Side-chain changes in a nanobody directed at an LprI-like protein

The target was a lysozyme inhibitor LprI-like N-terminal domain-containing protein from the Rhizobium/Agrobacterium group. The starting design, a nanobody of 120 residues, had no well-defined position on it. All structures and effects on binding described here were calculated, and none was measured.

Target sequence: MTPVSRLIMLAGFGVMSSGHGVLAQALDCKDPKTQSDMTACAVQDFDAADKAMNAQWKITRKVFVEQDATLDDDLKGAEKALLKAQRAWIDYRDGQCEAQGFYVRGGTMEPMEVAACKAEMTKTRTKELKSLAETR

Starting nanobody: QLQLQESGPGLVKPSETLSLTCTVSGGSVSTRDMAWGWIRQPPGKGLEWIGHIDHSGSTKYNPSLENRVTISVDTSKNQFSLKLSSVTAADTAVYYCARWKSKFGYLQHRGQGTLVTVSS

This is the structural model for those sequences.
């Protein structure tokens, strides 16, 4: 006769805290600590500039499509010209920034120089696209 | 028109400090969102970034040189400078002062360069 009362403890599912390692390794572009961090920040700056340009591109393209809609067929071409300009500009940006990277060729800064160049040129292009969308 | 001109000794003895000054004309070293600094090219090798300083006095240095490099600004003379301590023959290079448009890069202007030879 075993008198031991069994205490049934419901195993509480210990809710594990979210993984802390991911947040501790987040890139801090206010205070980058390494050359690799600085390069990643330049890439992040370019990604943000590219996103902003693509948003403005949609607006500007719509304006040019609407302009074509007001023209007789033999006078259309506004969207086609805008697209030609944008495609040529992308090639120009990428080539120019590759050339800029050669100012620091052979050093650890080359990818950072390329990304920073692309970011600044893309910011400038966004302003140009906005100007093209404005009524004169 | 912005111009950058390097000045300083062309010959430095081993173990001494290399000291260069960049004089800025046609612009201000205090311009916001610009960085001012130095690159070098050893004979037959690629360009190497040394470091830069922004308008707030914040510096970033090449980690391989970090403990030997000081970059500073003299706003009253519109100049910035490089000091590289404990030099060896490996520090022989053409030194350029430069301006970047972004704190992460994008070289906008570069001086003509000055050869510094480290030799006995």
């Amino acid at each position: 006769m075993t008198p031991v009362s069994r205490l049934i403890m419901l195993a509480g599912f210990g809710v594990m805290s979210s993984g802390h390692g991911v947040l501790a390794q987040a890139l801090d572009c206010k205070d980058p600590k390494t050359q690799s961090d600085m390069t990643a920040c330049a890439v992040q700056d370019f990604d943000a500039a590219d996103k902003a340009m693509n948003a403005q591109w949609k607006i500007t393209r719509k304006v040019f499509v609407e302009q074509d809609a007001t023209l007789d067929d033999d006078l259309k071409g506004a969207e086609k010209a805008l697209l030609k300009a944008q495609r040529a500009w992308i090639d120009y940006r990428d080539g120019q920034c590759e050339a800029q990277g050669f100012y620091v060729r052979g050093g650890t800064m080359e990818p950072m120089e390329v990304a920073a160049c692309k970011a600044e040129m893309t910011k400038t292009r966004t302003k140009e696209l906005k100007s093209l969308a404005e009524t004169r | 028109q912005l111009q950058l001109q390097e000045s300083g000794p062309g010959l430095v003895k081993p173990s001494e400090t290399l000291s260069l000054t960049c004089t800025v004309s046609g612009g201000s070293v205090s311009t916001r969102d610009m960085a001012w600094g130095w690159i070098r090219q050893p004979p037959g090798k690629g360009l190497e970034w040394i470091g830069h300083i922004d308008h707030s006095g914040s510096t970033k240095y090449n980690p391989s040189l970090e403990n030997r490099v000081t970059i500073s600004v003299d706003t009253s003379k519109n100049q910035f400078s490089l000091k590289l301590s404990s030099v060896t023959a490996a520090d022989t290079a053409v030194y350029y002062c430069a301006r970047w448009k972004s704190k992460f890069g994008y070289l906008q202007h570069r001086g003509q360069g000055t050869l510094v030879t480290v030799s006995s």

Residues are numbered sequentially along each chain, not by an antibody scheme. Each mutant was made from, and compared with, the best design so far, called the template.

1. K60I/F104Y was predicted to boost binding and became the template. The nanobody now took up a defined position, with I60 of CDR2 against target M38 and Y104 of CDR3 against target M38, C41, A42 and D45. Isoleucine plausibly suited a methionine neighbor better than charged lysine did, although this comparison could not separate the two changes.

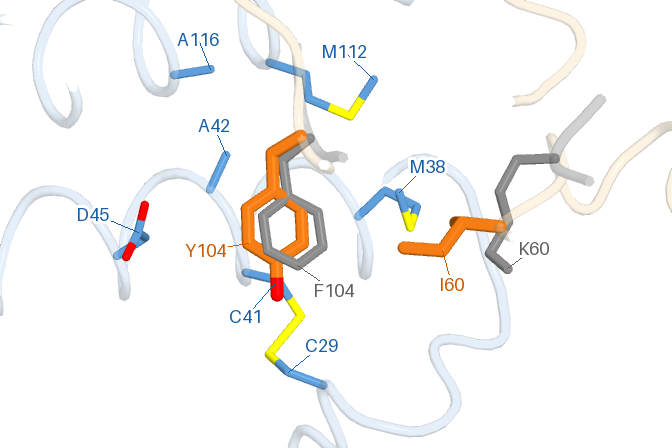
F104Y and K60I near target M38, C41, A42 and D45, with old side chains in gray, new ones in orange and target residues in blue. Throughout, dashed lines are the polar contacts of just the one model drawn; only those that persist from model to model count as bonds in the text.

2. M34T/H55Y underperformed in silico. Neither position, in CDR1 and CDR2 respectively, touched the target consistently before or after. A backbone hydrogen bond appeared between binder L47 and target R105, so the contacts did not explain the decline.

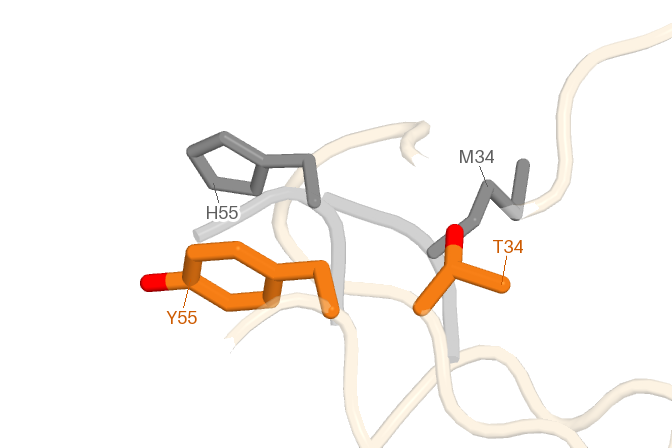
M34T and H55Y, with no target residue near enough to be drawn.

3. K103R/Y106F, in CDR3, was computed to be unfavorable. Binder residue 103 only grazed the target in either form. Binder Y106 had rested on target Q100, A116, C117, E120 and M121, with a backbone hydrogen bond to E113, and phenylalanine kept all but the M121 contact. The missing hydroxyl may have mattered, but its effect was not isolated.

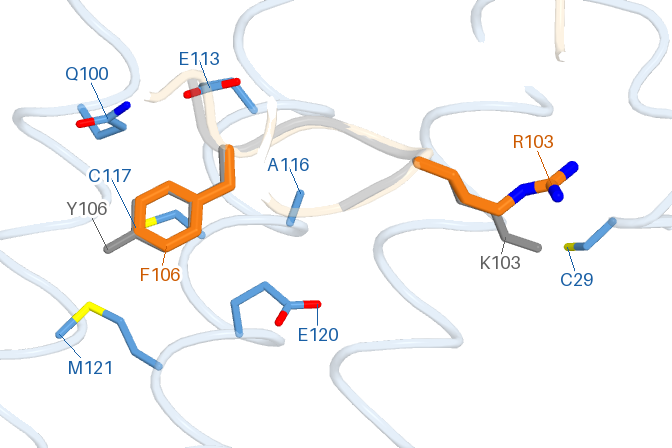
Y106F and K103R with target C29, Q100, E120 and M121.

4. Y104S/G105S/L107Y was predicted to destabilize the complex severely, and the nanobody could no longer be placed reliably. In the template, G105 lay close to target E113 and A116, while L107 touched target Y103 and made backbone hydrogen bonds to Q100 and E113. Removing the ring of binder Y104 or enlarging these other two residues could each have upset the fit.

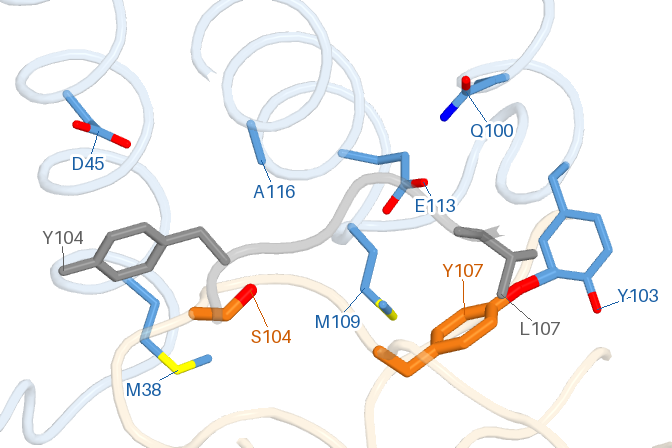
Y104S and L107Y with target M38, D45, Q100 and Y103.

5. The single change Y106L was predicted to diminish binding sharply, leaving no dependable binding mode. Leucine is hydrophobic but shorter than tyrosine and not flat, and it probably fitted poorly on the helical surface around target A116, C117 and E120. Hydrophobicity alone was evidently insufficient here.

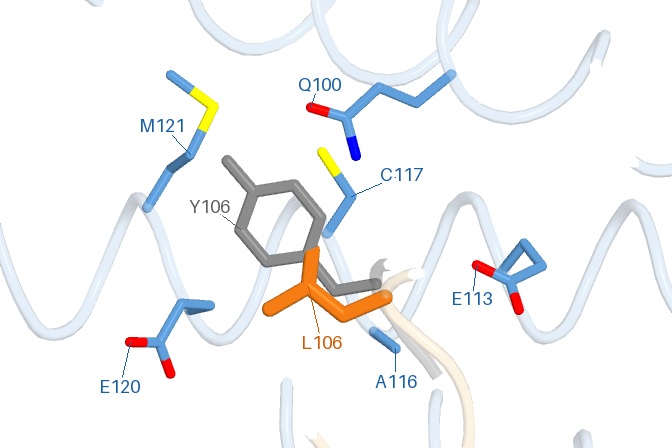
Y106L with target Q100, A116, C117 and E120.

6. Y104F, which restored the starting residue, underperformed in silico. The ring still met target M38, C41 and A42 and added C29, but it lost D45, suggesting that the hydroxyl suited this polar edge of the patch. The mutant differed from the start only by K60I yet had a defined position, which pointed to a contribution from binder I60 too.

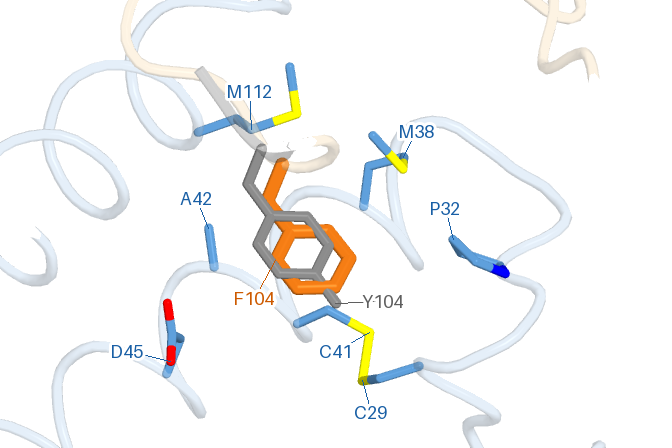
Y104F with target C29, M38, C41 and D45.

7. Y104L was computed to be unfavorable. Leucine retained target C41 and A42 but reached neither M38 nor D45, so it was apparently too small to span the patch. Elsewhere, binder W49 gained a contact with target Q35, and binder S102 lost its contact with target E120.

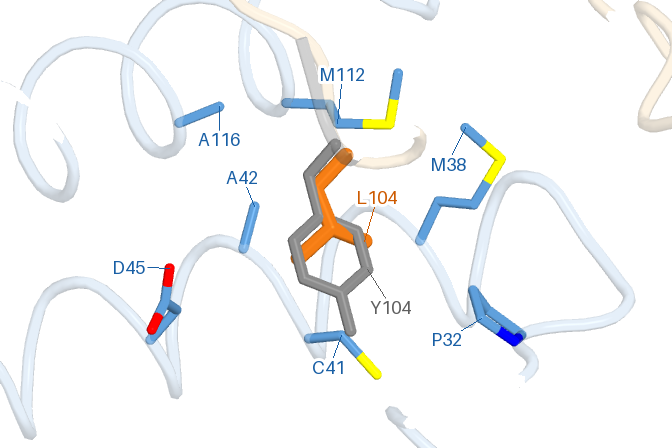
Y104L with target M38, C41, A42 and D45.

8. For S102Y/Y104R/L107K, binding was predicted to diminish greatly, and no trustworthy arrangement emerged. The changes put a bulky ring where serine had met target E120, and positive charges where the binder had contacted target M38, C41 and Y103. Either crowding or charge against nonpolar surface could have been responsible.

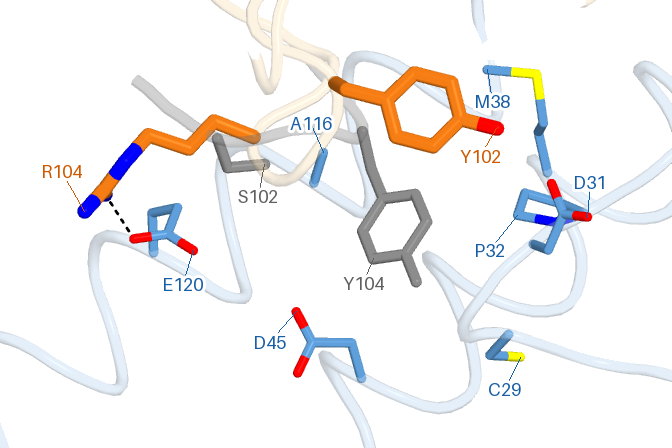
Y104R and S102Y with target M38, D45 and E120.

9. G105I/Y106P/L107D was computed to be highly unfavorable, with the nanobody's position left uncertain. Binder residues 106 and 107 had both made backbone hydrogen bonds to target E113. Proline lacks an amide hydrogen and restricts the backbone, aspartate might repel that glutamate, and isoleucine adds bulk, so all three changes were plausible causes.

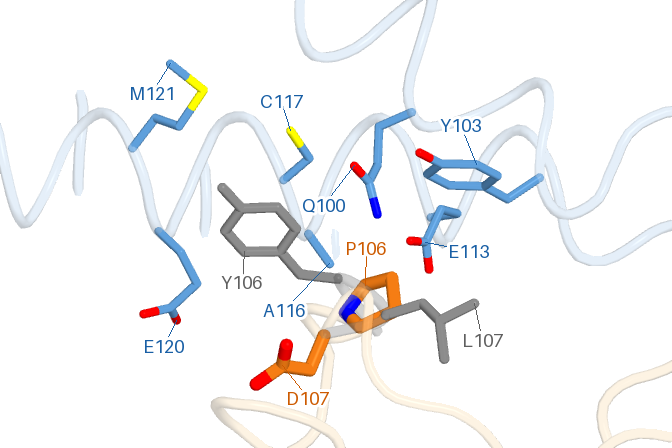
Y106P and L107D, laid onto the template's pose, with target Q100, Y103, E113 and E120.

10. K103I/Y104V/Y106W underperformed by a wide margin in silico and had no settled place on the target. Binder K103 had only brushed target M38, whereas both tyrosines had packed broadly. Their replacement was the likelier cause, though the mutant did not show which mattered more.

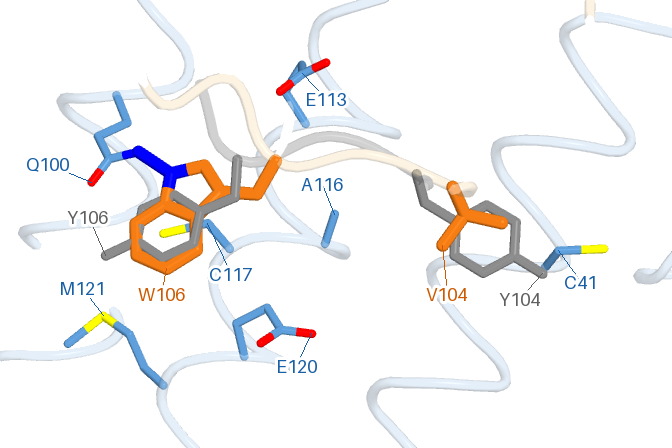
Y106W and Y104V with target C41, Q100, C117 and M121.

11. S102H/Y106E left predicted binding about the same, and the template was retained. Binder H102 lost the serine's contact with target E120. Binder E106 still lay on target A116 and C117 and formed a hydrogen bond to Q100, but sat near the like charge of E113. Contacts also shifted elsewhere, including a new backbone hydrogen bond from binder L47 to target R105. Such gains may have offset the lost ring.

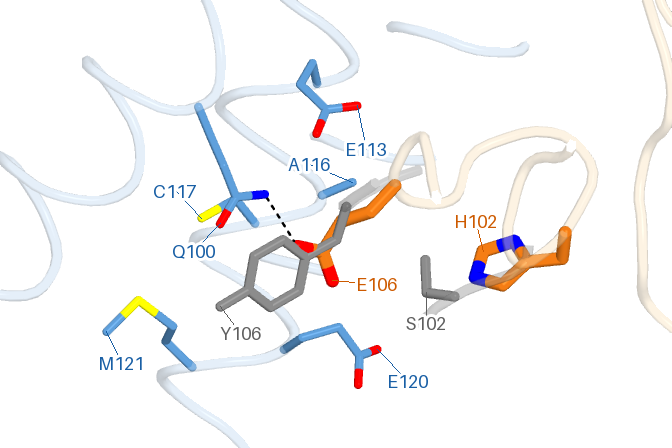
Y106E and S102H with target Q100, E113, A116 and C117.

12. Y104V was predicted to destabilize the complex strongly, and no reliable placement remained. Short, β-branched valine presumably covered even less of the surface from target M38 to D45 than leucine had. This change alone could therefore account for the result of mutant 10, leaving the effect of tryptophan at binder position 106 open.

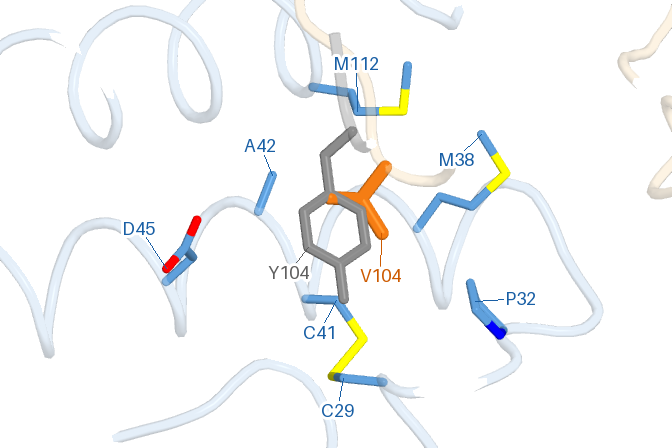
Y104V with target M38, C41, A42 and D45.

13. S102K/L107G was computed to be very unfavorable and gave no clear binding mode. Lysine might have been expected to complement target E120, but no net benefit appeared. Glycine may have loosened the binder backbone that bonded to target Q100 and E113, besides removing the side chain that met target Y103.

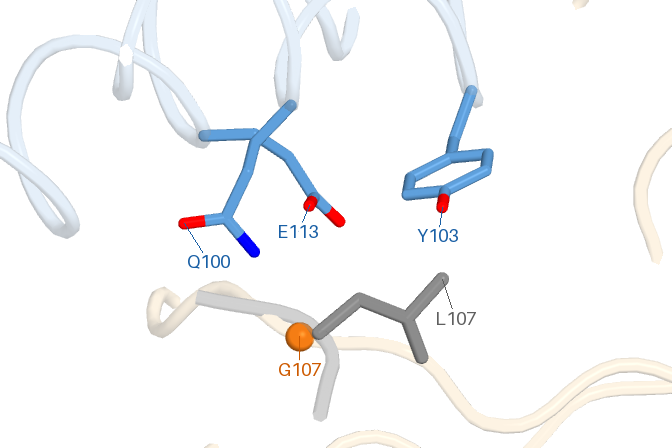
L107G with target Q100, Y103 and E113.

14. W100V, near the base of CDR3, outperformed the template in silico and was carried forward. The tryptophan had only skimmed target M109 and E113, and valine made no lasting contact. Binder framework residue I39, however, now touched target M109. Removing a large, little-used side chain may have let the framework settle closer.

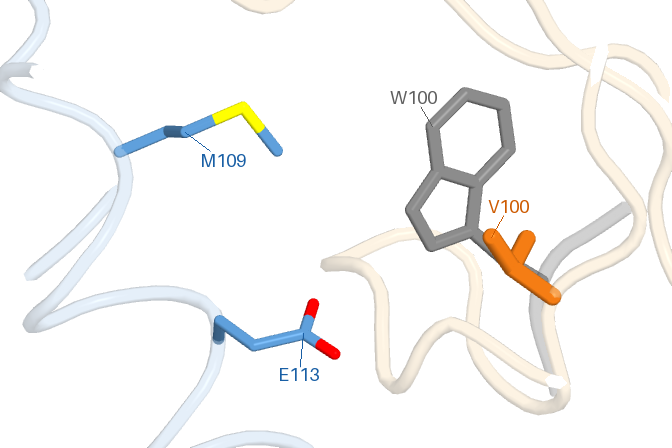
W100V with target M109 and E113.

15. K101Q/S102G/Y106W was predicted to stabilize the complex and became the new template. Binder Q101 kept the lysine's contact with target E120, which G102 now only grazed. Binder W106 covered target Q100, A116, C117 and E120 and reached M121, which tyrosine no longer did in the preceding template. The larger ring may have outweighed the loss of backbone hydrogen bonds from binder 106 to target E113 and binder L107 to target Q100, but no change was tested separately.

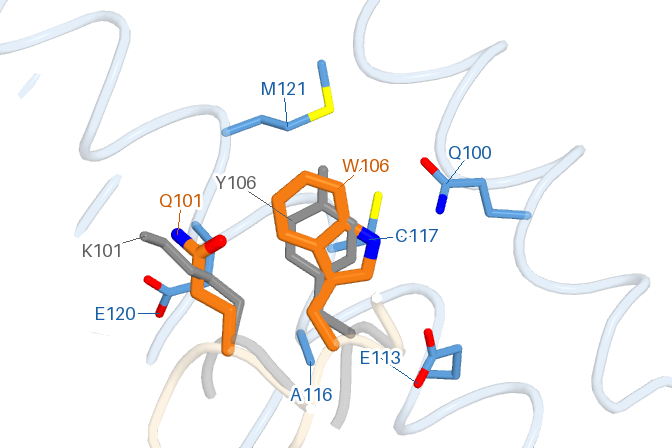
Y106W and K101Q with target Q100, C117, E120 and M121.

16. G105F was predicted to diminish binding steeply. Glycine had sat lightly against target E113 and A116, whereas phenylalanine lay on target M109. Binder L107 regained target Y103, but binder Q101 parted from target E120. There was probably no room for a ring where glycine had been, so the loop had to shift.

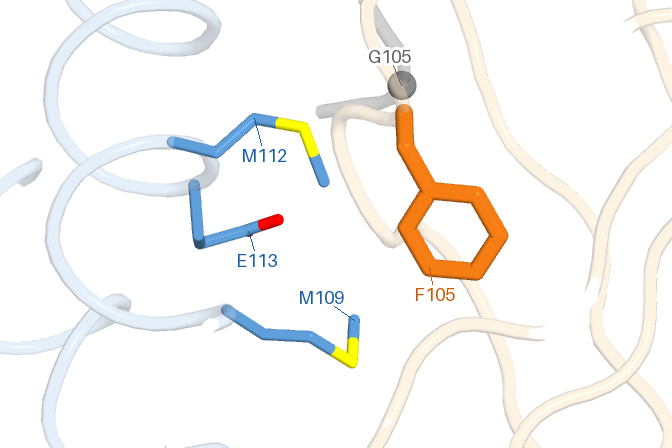
G105F with target M109, M112 and E113.

17. G102K/Y104F/G105K underperformed badly in silico, and its position could not be established. It removed the hydroxyl near target D45 and put a long side chain in place of the glycine beside target E113 and A116. Mutants 6 and 16 suggested that both were costly, while the part played by binder K102 was unknown.

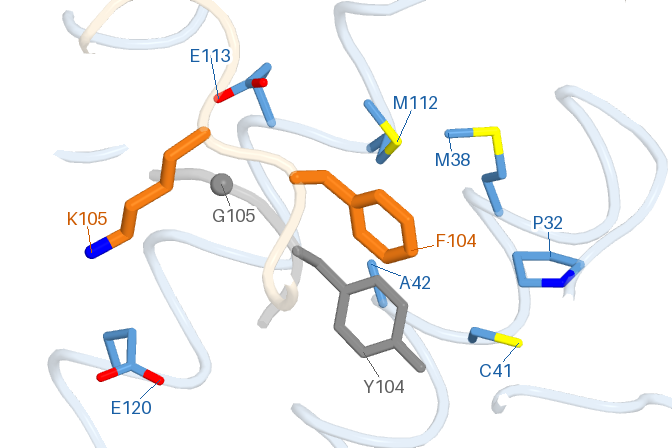
Y104F and G105K with target M38, C41, M112 and E113.

18. I60T/Y104Q/L107R was computed to be strongly unfavorable, again without a defined complex. Two binder side chains that had rested on target M38 became more polar, probably weakening the packing there. Arginine may also have disturbed the backbone hydrogen bond from binder 107 to target E113.

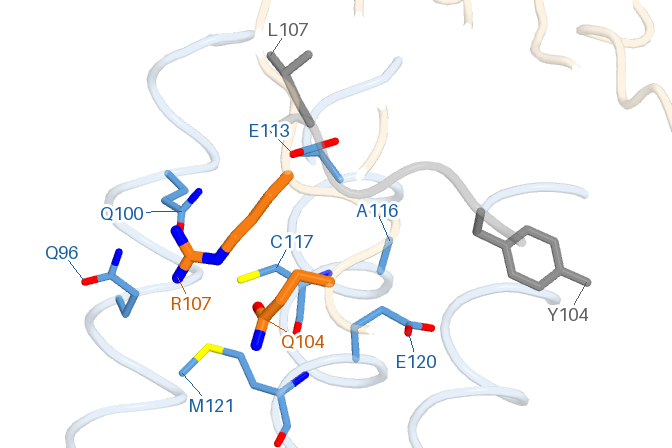
Y104Q and L107R, laid onto the template's pose, with target Q100, E113 and E120.

The best design was mutant 15, which carried K60I/W100V/K101Q/S102G/F104Y/Y106W. It far outperformed the starting nanobody in silico and had a confidently predicted interface.

Final nanobody: QLQLQESGPGLVKPSETLSLTCTVSGGSVSTRDMAWGWIRQPPGKGLEWIGHIDHSGSTIYNPSLENRVTISVDTSKNQFSLKLSSVTAADTAVYYCARVQGKYGWLQHRGQGTLVTVSS

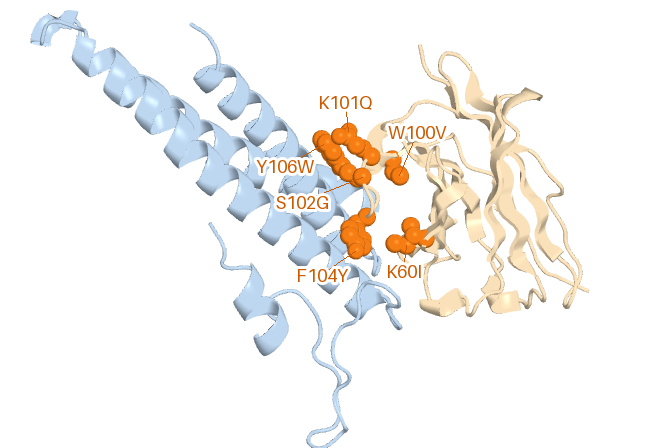
The final complex, with the target in pale blue, the binder in pale orange and side chains that differ from the start as orange spheres.

On this largely helical site, the predictions favored two aromatic CDR3 residues separated by glycine. Binder position 104 did best with tyrosine, which spanned target M38, C41, A42 and D45. At binder 106, tryptophan covered target Q100, A116, C117, E120 and M121 and was favored together with Q101 and G102 in the loop. Glutamate at 106 was tolerated alongside H102, so a ring was not indispensable. Binder L107 supplied a backbone hydrogen bond to target E113.

Outside CDR3, the favored design offered nonpolar side chains to the target's methionines. Binder I60 met target M38, the framework residues I39, L47 and W49 gathered around target M109, and binder P63 lay on the target loop from P32 to T34. Valine was preferred to tryptophan at binder 100.

The predictions argued against aliphatic residues at binder 104, bulk at 105 and leucine at 106. Every mutant that replaced binder L107 also fared far worse, although always in combination with other changes.